The target is a bacterial acyl carrier protein: MTLQDVLKEAFNMKDSEYTDAQSLMQLEDWDSMNHMVFITQLEEVFGVELSGDEIISLETIGDVKKLLDRKGKTEKI

The starting antibody Fv, numbered sequentially along each chain: VH: QVQLKQSGPGLVQPSQSLSITCTVSGFSPTVYFFHWVRQSPGKGLEWLGVIWNEEFKFYNTPFTSRLSINKDNSKSQVFFKMNSLQSNDTAIYYCARTLFTSRSLRMYWGQGTLVTVSA VL: DILLTQSPVILSVSPGERVSFSCRASQSAKKSVHWYQQRTNGSPRLLIKYASTRVSGIPSRFSGSGSGTDFTLSINSVESEDIADYYCQQTGLFALTFGAGTKLELK

Predicted complex (target, then binder):
């Protein structure tokens, strides 16, 4: 699964919303529960471990991409 | 085959602390959020808090000063501790794990722990 | 916090009647309100998720509607097995919250 696939599954995100500037919380279907699903799927799909500070830092899709880059997972983005 | 098995005391004296251990089997707890919920005849269902790991937890506002939730992934255990219990804390306390697959909202629930705080 | 107010506290009906349960949110929860059934001595059972989506295995007589602050659960023809307490829950924001419930009983 790609990052775009994870976002679509967790948030019902539209393809047009897949931009680096897109706020996660501003997605139409975002809620606190599907945010927890998203964090869980990030760890599982990309094989990463996220700290609390890293989780809090994820405000935009661009932030997610930067985090995955720092974790060496750019091939799945 | 996901199971959440709860422990803890049934009777608590006023002002004492409550501790409940939720032992998980069937999956690794590392990648799941765990919730604590209680239910009392007078107040119905109350969400108490959630834990991902020691750096990411959220407690319901009325409980922030007296609630501690911890998780030990190596033991497959989640811990609930609440201090300064009063009679209105009498309830059935549940641990629960979210079902992962996206937006299902179904949960796996523990069997519940009845906690009675004597008057 | 988003507070949920359920009304009425008790609904008394005869089998076959249509009933509706109200849940009002103190601020918008968008569509992130969910309905649970709890029978005496039972665990809560999810009926409707995201305001209007019936969960697999839930009878078609149950339906939900609403968004924002005003939400409704309906049973179009009550059966005796539907006697239970009904709760709404919001997951829009932390802390997650439940309504105080509505009791459905037979006359």
């Amino acid at each position: 699964m790609t990052l775009q696939d994870v976002l679509k599954e967790a948030f019902n995100m539209k393809d047009s919303e897949y931009t680096d500037a897109q706020s996660l919380m501003q997605l139409e279907d975002w809620d606190s529960m599907n945010h927890m699903v998203f964090i869980t799927q990030l760890e599982e799909v990309f094989g990463v471990e996220l700290s609390g500070d890293e989780i809090i830092s994820l405000e935009t899709i661009g932030d997610v991409k930067k985090l995955l880059d720092r974790k060496g997972k750019t091939e799945k983005i | 085959q996901v199971q959440l098995k709860q422990s803890g005391p049934g009777l608590v004296q006023p002002s004492q602390s409550l501790s409940i251990t939720c032992t998980v089997s069937g999956f690794s707890p590392t990648v799941y959020f765990f919730h604590w919920v209680r239910q009392s005849p007078g107040k119905g269902l109350e969400w108490l808090g959630v834990i991902w790991n020691e750096e990411f937890k959220f407690y319901n506002t009325p409980f922030t000063s007296r609630l501690s939730i911890n998780k030990d992934n190596s033991k497959s255990q989640v811990f609930f501790k609440m201090n300064s219990l009063q009679s209105n804390d009498t309830a059935i306390y549940y641990c629960a794990r979210t079902l992962f697959t996206s937006r299902s909202l179904r949960m796996y629930w523990g069997q519940g722990t009845l906690v009675t705080v004597s008057a | 916090d988003i507070l949920l107010t359920q009304s009425p506290v008790i609904l008394s009906v005869s089998p076959g009647e249509r009933v509706s349960f109200s849940c009002r949110a103190s601020q918008s929860a968008k569509k992130s309100v969910h309905w649970y059934q709890q029978r005496t001595n039972g665990s809560p059972r999810l009926l409707i998720k995201y305001a209007s989506t019936r969960v697999s295995g839930i009878p078609s007589r149950f339906s939900g509607s609403g968004s924002g602050t005003d939400f409704t659960l309906s049973i179009n023809s009550v059966e005796s097995e539907d006697i239970a307490d009904y709760y709404c829950q919001q997951t829009g924001l932390f802390a997650l919250t439940f309504g105080a419930g509505t009791k459905l009983e037979l006359k």

All structures here are computer models, and the binding outcomes are predicted from them rather than measured.

## Step 1: Heavy-chain 103

Problem: Would you expect editing heavy-chain arginine 103 to proline to destabilise the complex?

Solution: Yes, it is likely destabilised. Arg103, in CDR-H3, forms a salt bridge with target Asp29, which proline cannot make. The variant has no reliably modelled pose, so the cause is uncertain. The starting sequence remains the working design.

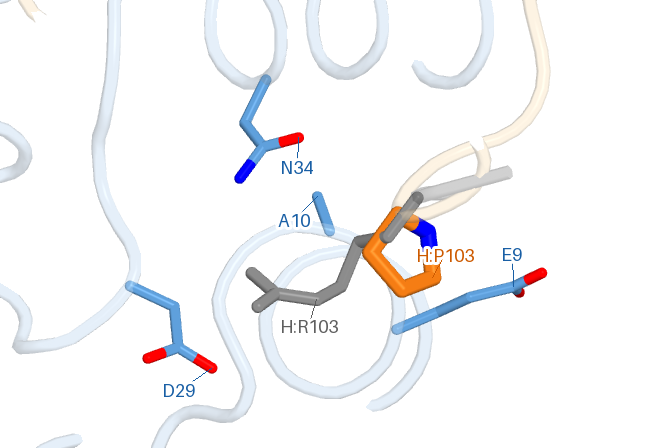
Heavy-chain arginine 103 (gray) to proline (orange), with target Glu9, Ala10, Asp29 and Asn34 (blue). Throughout, dashed lines are the polar contacts of just the one model drawn; only those that persist from model to model count as bonds in the text.

## Step 2: Heavy-chain 33 and 55, light-chain 32

Problem: Are heavy-chain phenylalanine 33 to tryptophan, heavy-chain glutamate 55 to tyrosine and light-chain serine 32 to valine together likely to hurt the interaction?

Solution: Yes, they likely hurt it badly and are dropped. Beforehand, Phe33 rests against target Met36 and Ile39, Glu55 hydrogen-bonds to the target's Gly52 backbone, and light-chain Ser32 to target Asp31. The variant cannot be placed with confidence, and no single edit can be blamed.

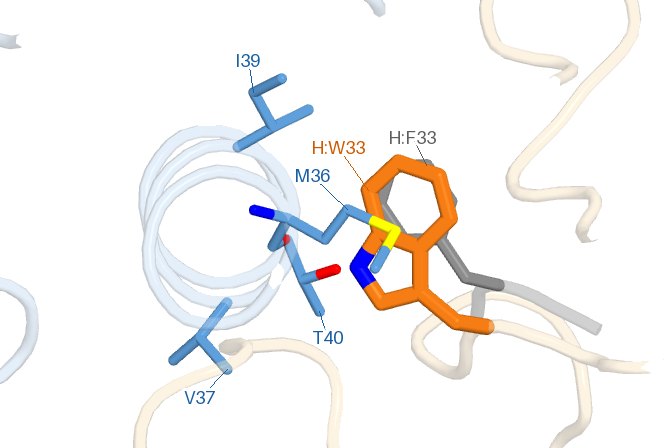
Heavy-chain phenylalanine 33 to tryptophan, overlaid on the earlier pose, with target Met36, Val37, Ile39 and Thr40.

## Step 3: Heavy-chain 55

Problem: Does editing heavy-chain glutamate 55 to arginine weaken predicted binding?

Solution: No, predicted binding improves, and the edit is kept. This CDR-H2 residue trades its bond to target Gly52 for a salt bridge with Glu43, contact with Glu49 and a hydrogen bond to the Leu50 backbone. A positive charge probably suits this acidic patch. The pose also shifts, moving heavy-chain Phe33 off target Ile39 and onto Val37 and Thr40.

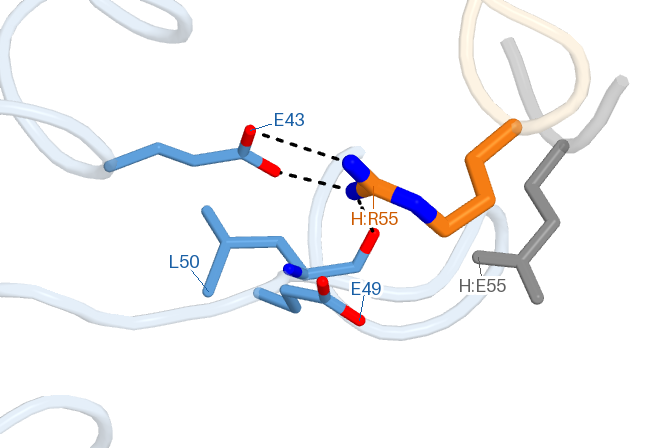
Heavy-chain glutamate 55 to arginine, the old binder overlaid on the new pose, with target Glu43, Glu49 and Leu50.

## Step 4: Heavy-chain 56

Problem: Where does heavy-chain phenylalanine 56 to glutamate stand relative to the working design?

Solution: About level in predicted binding, so Phe56 stays. Its ring lies against target Met36, Ile39 and Ile55. Glutamate instead puts a like charge near target Glu43, and heavy-chain Arg55 loses its contacts. These changes look unfavourable and do not explain the tie.

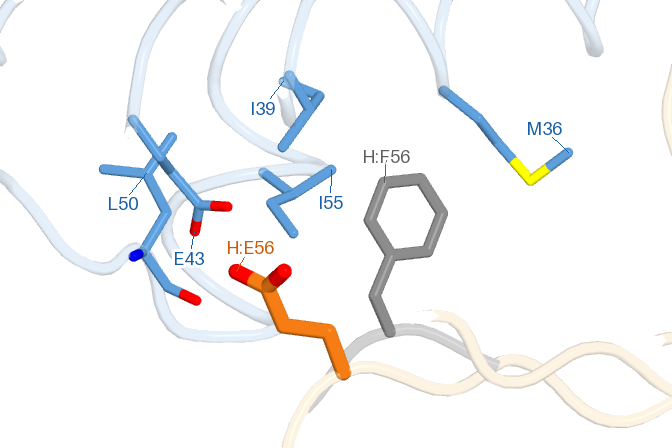
Heavy-chain phenylalanine 56 to glutamate, with target Met36, Ile39, Glu43 and Ile55.

## Step 5: Light-chain 30

Problem: Would you expect light-chain lysine 30 to valine to destabilise the complex?

Solution: Yes, the modelled complex is less stable, so Lys30 stays. From CDR-L1 it hydrogen-bonds to the target backbone at Met25, Leu27 and Trp30. Valine makes no lasting contact, presumably because its side chain is short and has no donor.

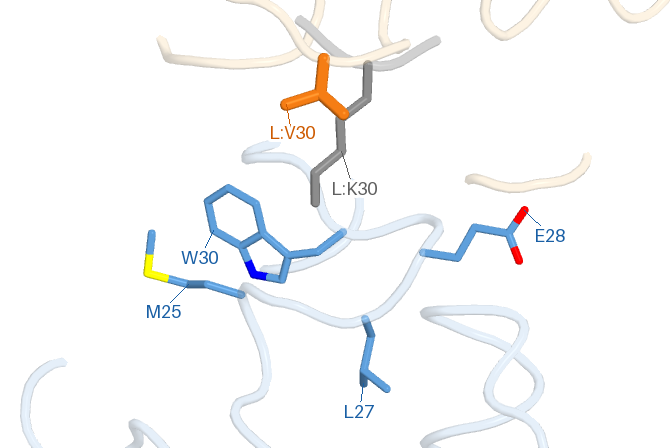
Light-chain lysine 30 to valine, with target Met25, Leu27, Glu28 and Trp30.

## Step 6: Light-chain 92

Problem: Is light-chain glycine 92 to tyrosine likely to hurt the interaction?

Solution: No, it should help greatly, and it joins the working design. This CDR-L3 position keeps its backbone hydrogen bond with target Ser32, while the new ring lies against target Trp30 and Asp31. Covering that surface apparently outweighs losing light-chain Thr91's bond to Asp31.

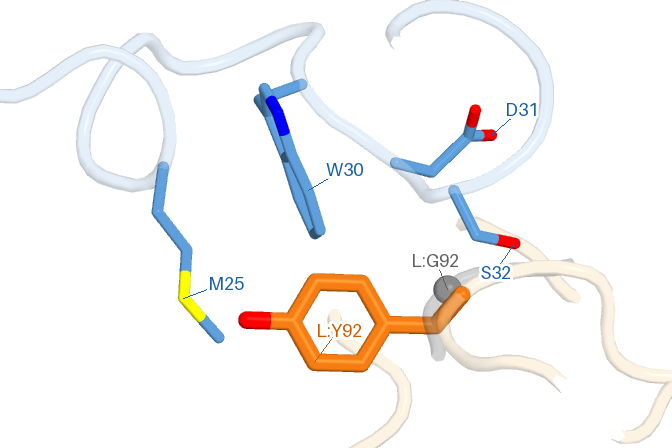
Light-chain glycine 92 to tyrosine, with target Met25, Trp30, Asp31 and Ser32.

## Step 7: Heavy-chain 56, light-chain 30 and 94

Problem: Does combining heavy-chain phenylalanine 56 to tyrosine, light-chain lysine 30 to arginine and light-chain phenylalanine 94 to leucine weaken predicted binding?

Solution: No, predicted binding improves, and all three are kept. Tyr56 adds contact with target Thr40, and Arg30 adds a bond to the target's Glu28 backbone. Leu94 still meets target Ser32 but gives up Met33 and Met36. Heavy-chain Arg55 also gains a salt bridge with target Glu49. The credit cannot be divided among the edits.

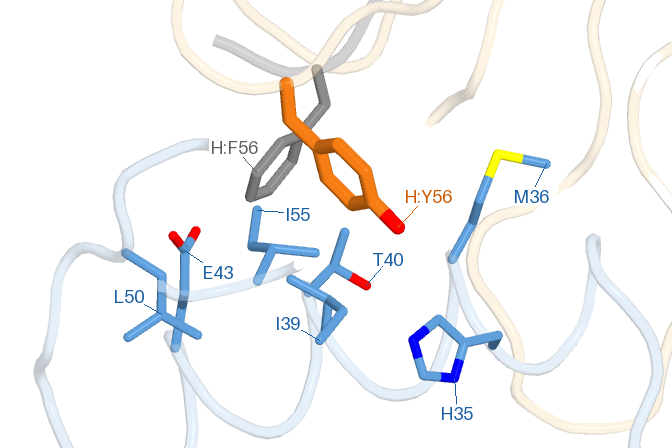
Heavy-chain phenylalanine 56 to tyrosine, with target Met36, Ile39, Thr40 and Ile55.

## Step 8: Heavy-chain 52 and 100, light-chain 91

Problem: Where does a variant with heavy-chain tryptophan 52 to phenylalanine, heavy-chain phenylalanine 100 to isoleucine and light-chain threonine 91 to serine stand?

Solution: Roughly level with the working design in prediction, and none is kept. Position 52 still meets target Thr40. Position 100 goes from resting against target Thr40 and Gln41 to grazing Val37 and Thr40. Ser91 preserves threonine's contacts and adds a hydrogen bond to target Asp31. Small gains and losses may cancel.

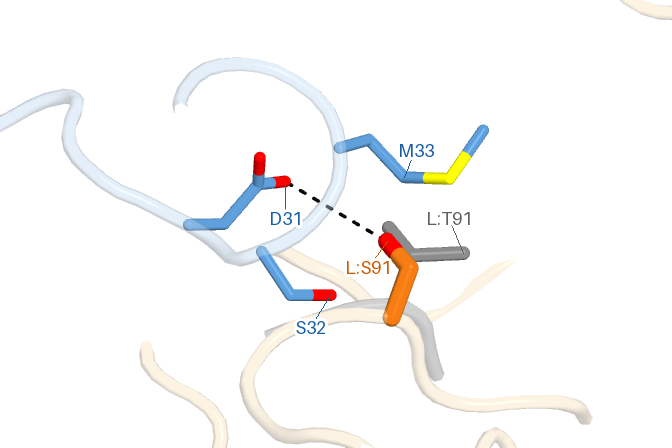
Light-chain threonine 91 to serine, with target Asp31, Ser32 and Met33.

## Step 9: Heavy-chain 103

Problem: Would you expect heavy-chain arginine 103 to proline to destabilise the present working design's complex?

Solution: No, stability likely stays about the same, and Arg103 remains. It now hydrogen-bonds to target Asn12, whereas proline finds no stable partner. That bond may matter less than the salt bridge at stake in step 1: an edit's cost depends on its setting.

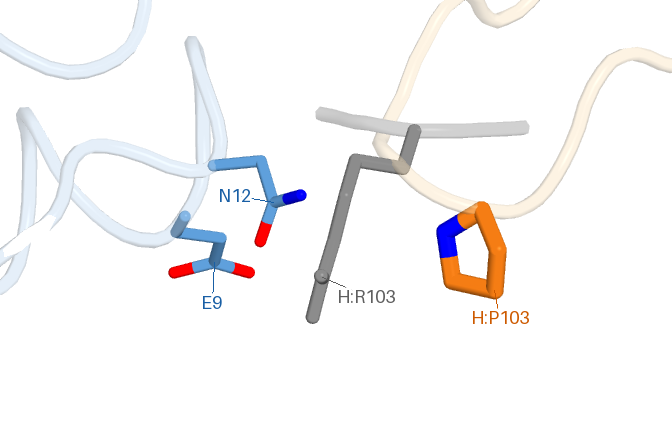
Heavy-chain arginine 103 to proline, with target Glu9 and Asn12.

## Step 10: Heavy-chain 56, light-chain 92 and 93

Problem: Are heavy-chain tyrosine 56 to isoleucine, light-chain tyrosine 92 to leucine and light-chain leucine 93 to isoleucine likely to hurt the interaction?

Solution: No, it probably stays much the same, and the working design stands. Ile56 retains only target Ile39, and Ile93 loosens the contact with target Trp30. Leu92 covers target Trp30 and Asp31 as tyrosine does, suggesting that an aromatic ring is not essential there.

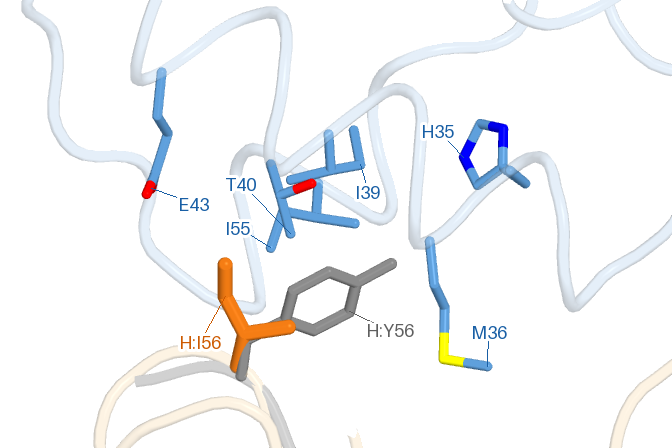
Heavy-chain tyrosine 56 to isoleucine, with target Met36, Ile39, Thr40 and Ile55.

## Step 11: Heavy-chain 56

Problem: Does heavy-chain tyrosine 56 to leucine weaken predicted binding?

Solution: No, it is predicted to bind better and is kept. Leucine holds target Ile39 and Ile55 but releases Met36 and Thr40, while heavy-chain Phe58 takes up Met36. Heavy-chain Arg103 gains a bond to the target's Glu9 backbone, though Arg55 loses its Glu49 salt bridge. The smaller side chain may let its neighbours settle better.

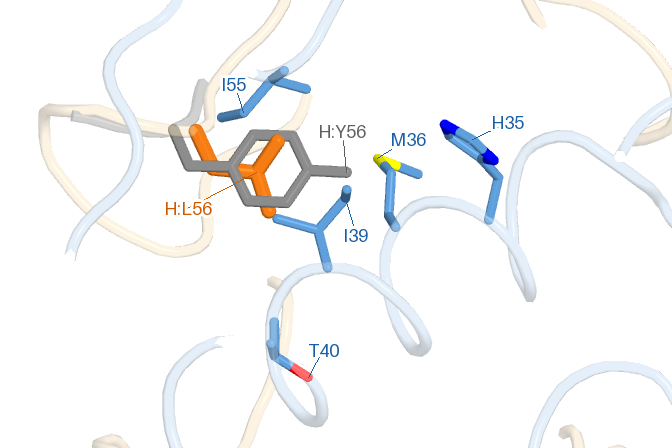
Heavy-chain tyrosine 56 to leucine, with target Met36, Ile39, Thr40 and Ile55.

## Step 12: Heavy-chain 33, 55 and 102

Problem: Where do the heavy-chain edits phenylalanine 33 to lysine, arginine 55 to glutamine and serine 102 to tyrosine leave the binder?

Solution: Far behind the working design in predicted binding, so they are discarded. Lys33 leaves target Met36, Val37 and Thr40 for Met33. Gln55 loses the salt bridge with target Glu43 and only brushes Leu50 and Gly52. Tyr102 bonds to target Asp29 instead of the Glu9 backbone. Losing both ring and salt bridge is a plausible cause, though neither is isolated.

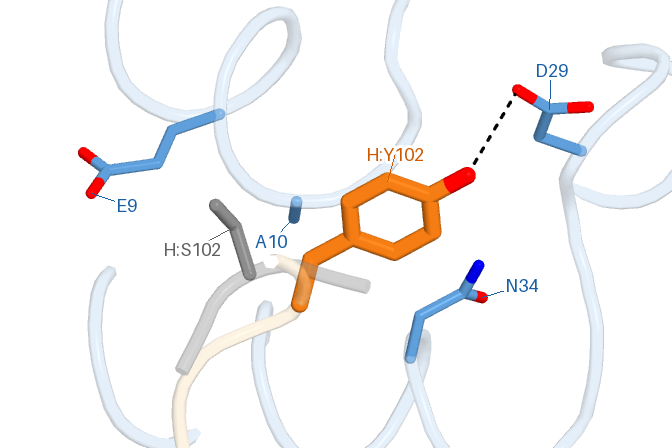
Heavy-chain serine 102 to tyrosine, with target Glu9, Ala10, Asp29 and Asn34.

## Step 13: Heavy-chain 55 and 102, light-chain 93

Problem: Would you expect heavy-chain arginine 55 to histidine, heavy-chain serine 102 to lysine and light-chain leucine 93 to tryptophan to destabilise the complex?

Solution: Yes, it is likely destabilised, and all are dropped. His55 hydrogen-bonds to target Glu49 but misses Glu43 and Leu50. Lys102 trades target Glu9 for a salt bridge with Asp29, and Trp93 meets target Met25 instead of Trp30. The new contacts apparently fail to repay the combined losses.

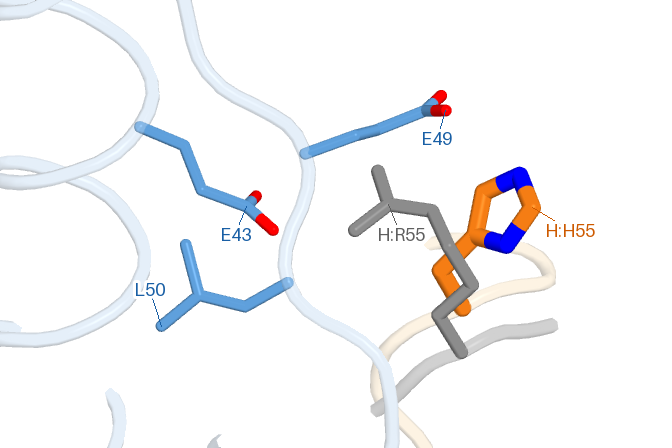
Heavy-chain arginine 55 to histidine, with target Glu43, Glu49 and Leu50.

## Step 14: Heavy-chain 102

Problem: Is heavy-chain serine 102 to alanine likely to hurt the interaction?

Solution: No, the predicted interaction is about the same, and Ser102 stays. Alanine gives up the hydrogen bond to the target's Glu9 backbone but nestles against Ala10 and Val37, so the hydroxyl seems dispensable.

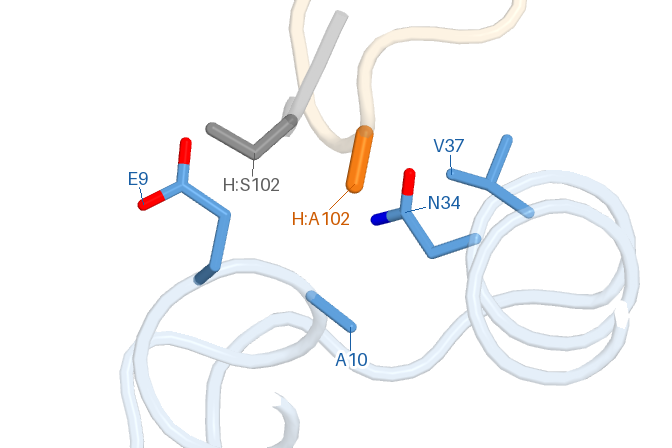
Heavy-chain serine 102 to alanine, with target Glu9, Ala10, Asn34 and Val37.

## Step 15: Heavy-chain 50, light-chain 30 and 94

Problem: Does combining heavy-chain valine 50 to isoleucine, light-chain arginine 30 to lysine and light-chain leucine 94 to phenylalanine weaken predicted binding?

Solution: No, it is predicted to bind about as well, and nothing is carried forward. Ile50 reaches target Met33 as well as Met36, and Phe94 regains both, but heavy-chain Phe58 and Thr98 lose contact with these methionines. Lys30, like arginine, bonds to the target's loop backbone. The contacts seem mainly to be redistributed.

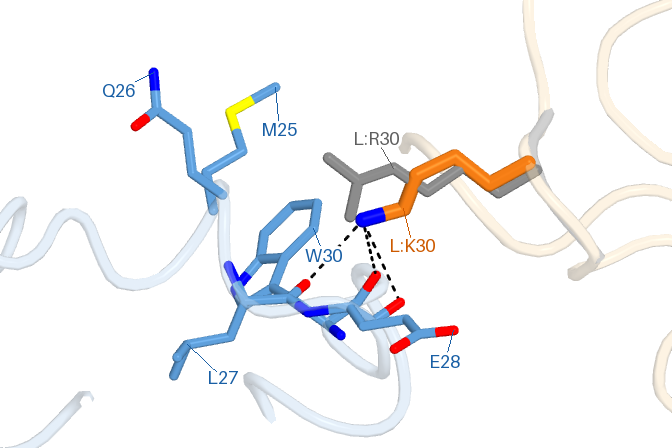
Light-chain arginine 30 to lysine, with target Met25, Leu27, Glu28 and Trp30.

## Step 16: Heavy-chain 33

Problem: Where does heavy-chain phenylalanine 33 to valine stand relative to the working design?

Solution: Behind it in predicted binding, so Phe33 stays. This CDR-H1 ring spans target Met36, Val37 and Thr40, while valine holds no contact, probably for lack of reach. Heavy-chain Leu56 and Phe58 also lose contacts with that helix.

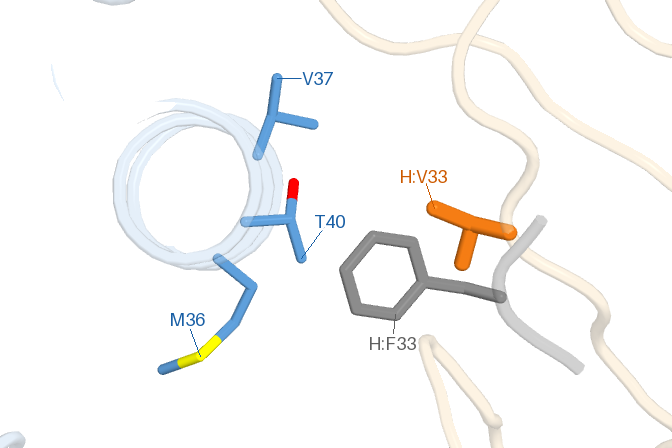
Heavy-chain phenylalanine 33 to valine, with target Met36, Val37 and Thr40.

## Step 17: Heavy-chain 103

Problem: Would you expect heavy-chain arginine 103 to leucine to destabilise the complex?

Solution: Yes, stability is predicted to fall, so Arg103 stays. It now bonds to the target backbone at Lys8 and Glu9 and touches Asn12, none of which leucine sustains. Since proline is tolerated in step 9, arginine's value seems to depend on its current partners.

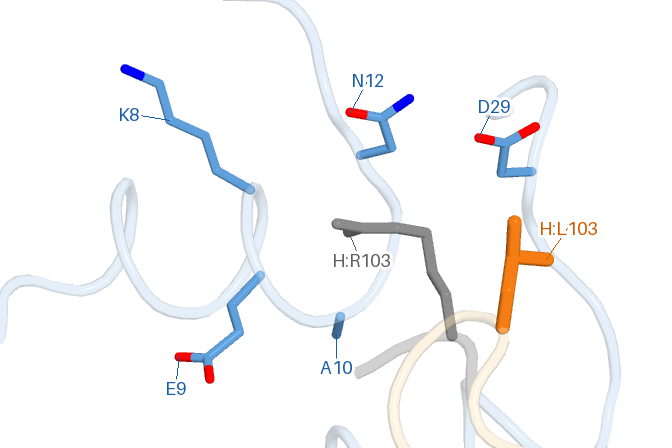
Heavy-chain arginine 103 to leucine, with target Lys8, Glu9, Ala10 and Asn12.

## Step 18: Heavy-chain 100

Problem: Is heavy-chain phenylalanine 100 to tyrosine likely to hurt the interaction?

Solution: No, it probably changes little, and Phe100 stays. Phenylalanine rests against target Val37, which tyrosine only skims, suggesting that this contact contributes little.

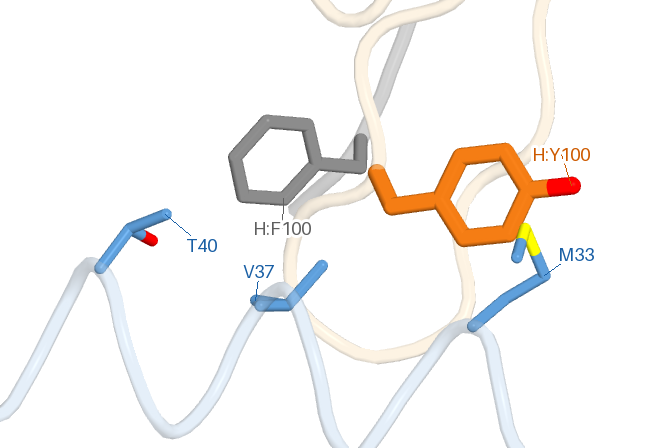
Heavy-chain phenylalanine 100 to tyrosine, with target Met33, Val37 and Thr40.

## What the predictions favor

The best design comes from step 11 and is predicted to bind far better than the start, with a confidently modelled interface. It carries heavy-chain Arg55 and Leu56 and light-chain Arg30, Tyr92 and Leu94.

Its sequence is: VH: QVQLKQSGPGLVQPSQSLSITCTVSGFSPTVYFFHWVRQSPGKGLEWLGVIWNERLKFYNTPFTSRLSINKDNSKSQVFFKMNSLQSNDTAIYYCARTLFTSRSLRMYWGQGTLVTVSA VL: DILLTQSPVILSVSPGERVSFSCRASQSARKSVHWYQQRTNGSPRLLIKYASTRVSGIPSRFSGSGSGTDFTLSINSVESEDIADYYCQQTYLLALTFGAGTKLELK

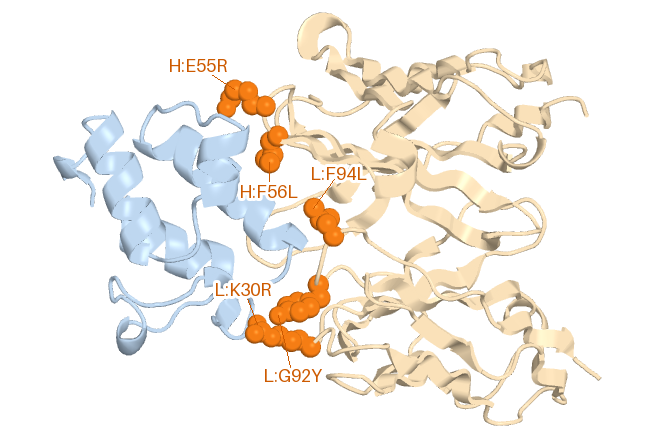
The final complex, target pale blue and binder pale orange, with side chains that differ from the start as orange spheres.

The predictions favor nonpolar side chains over the target's helical surface: phenylalanine at heavy-chain 33 against Met36, Val37 and Thr40, and leucine at heavy-chain 56 against Ile39 and Ile55. At light-chain 92, they favor tyrosine, or possibly leucine, covering target Trp30 and Asp31, with backbone bonds from light-chain 91 and 92 to target Ser32.

Around these contacts they favor long, positive side chains: arginine at heavy-chain 55 for target Glu43 and Glu49, arginine at heavy-chain 103 for the Lys8 and Glu9 backbone, and arginine or lysine at light-chain 30 for the backbone around Leu27. Heavy-chain 100 and 102 tolerate conservative edits. The changes to avoid are shrinking heavy-chain Phe33, giving up the charge of heavy-chain Arg55, and putting aliphatic side chains where light-chain 30 and heavy-chain 103 donate hydrogen bonds to the target backbone.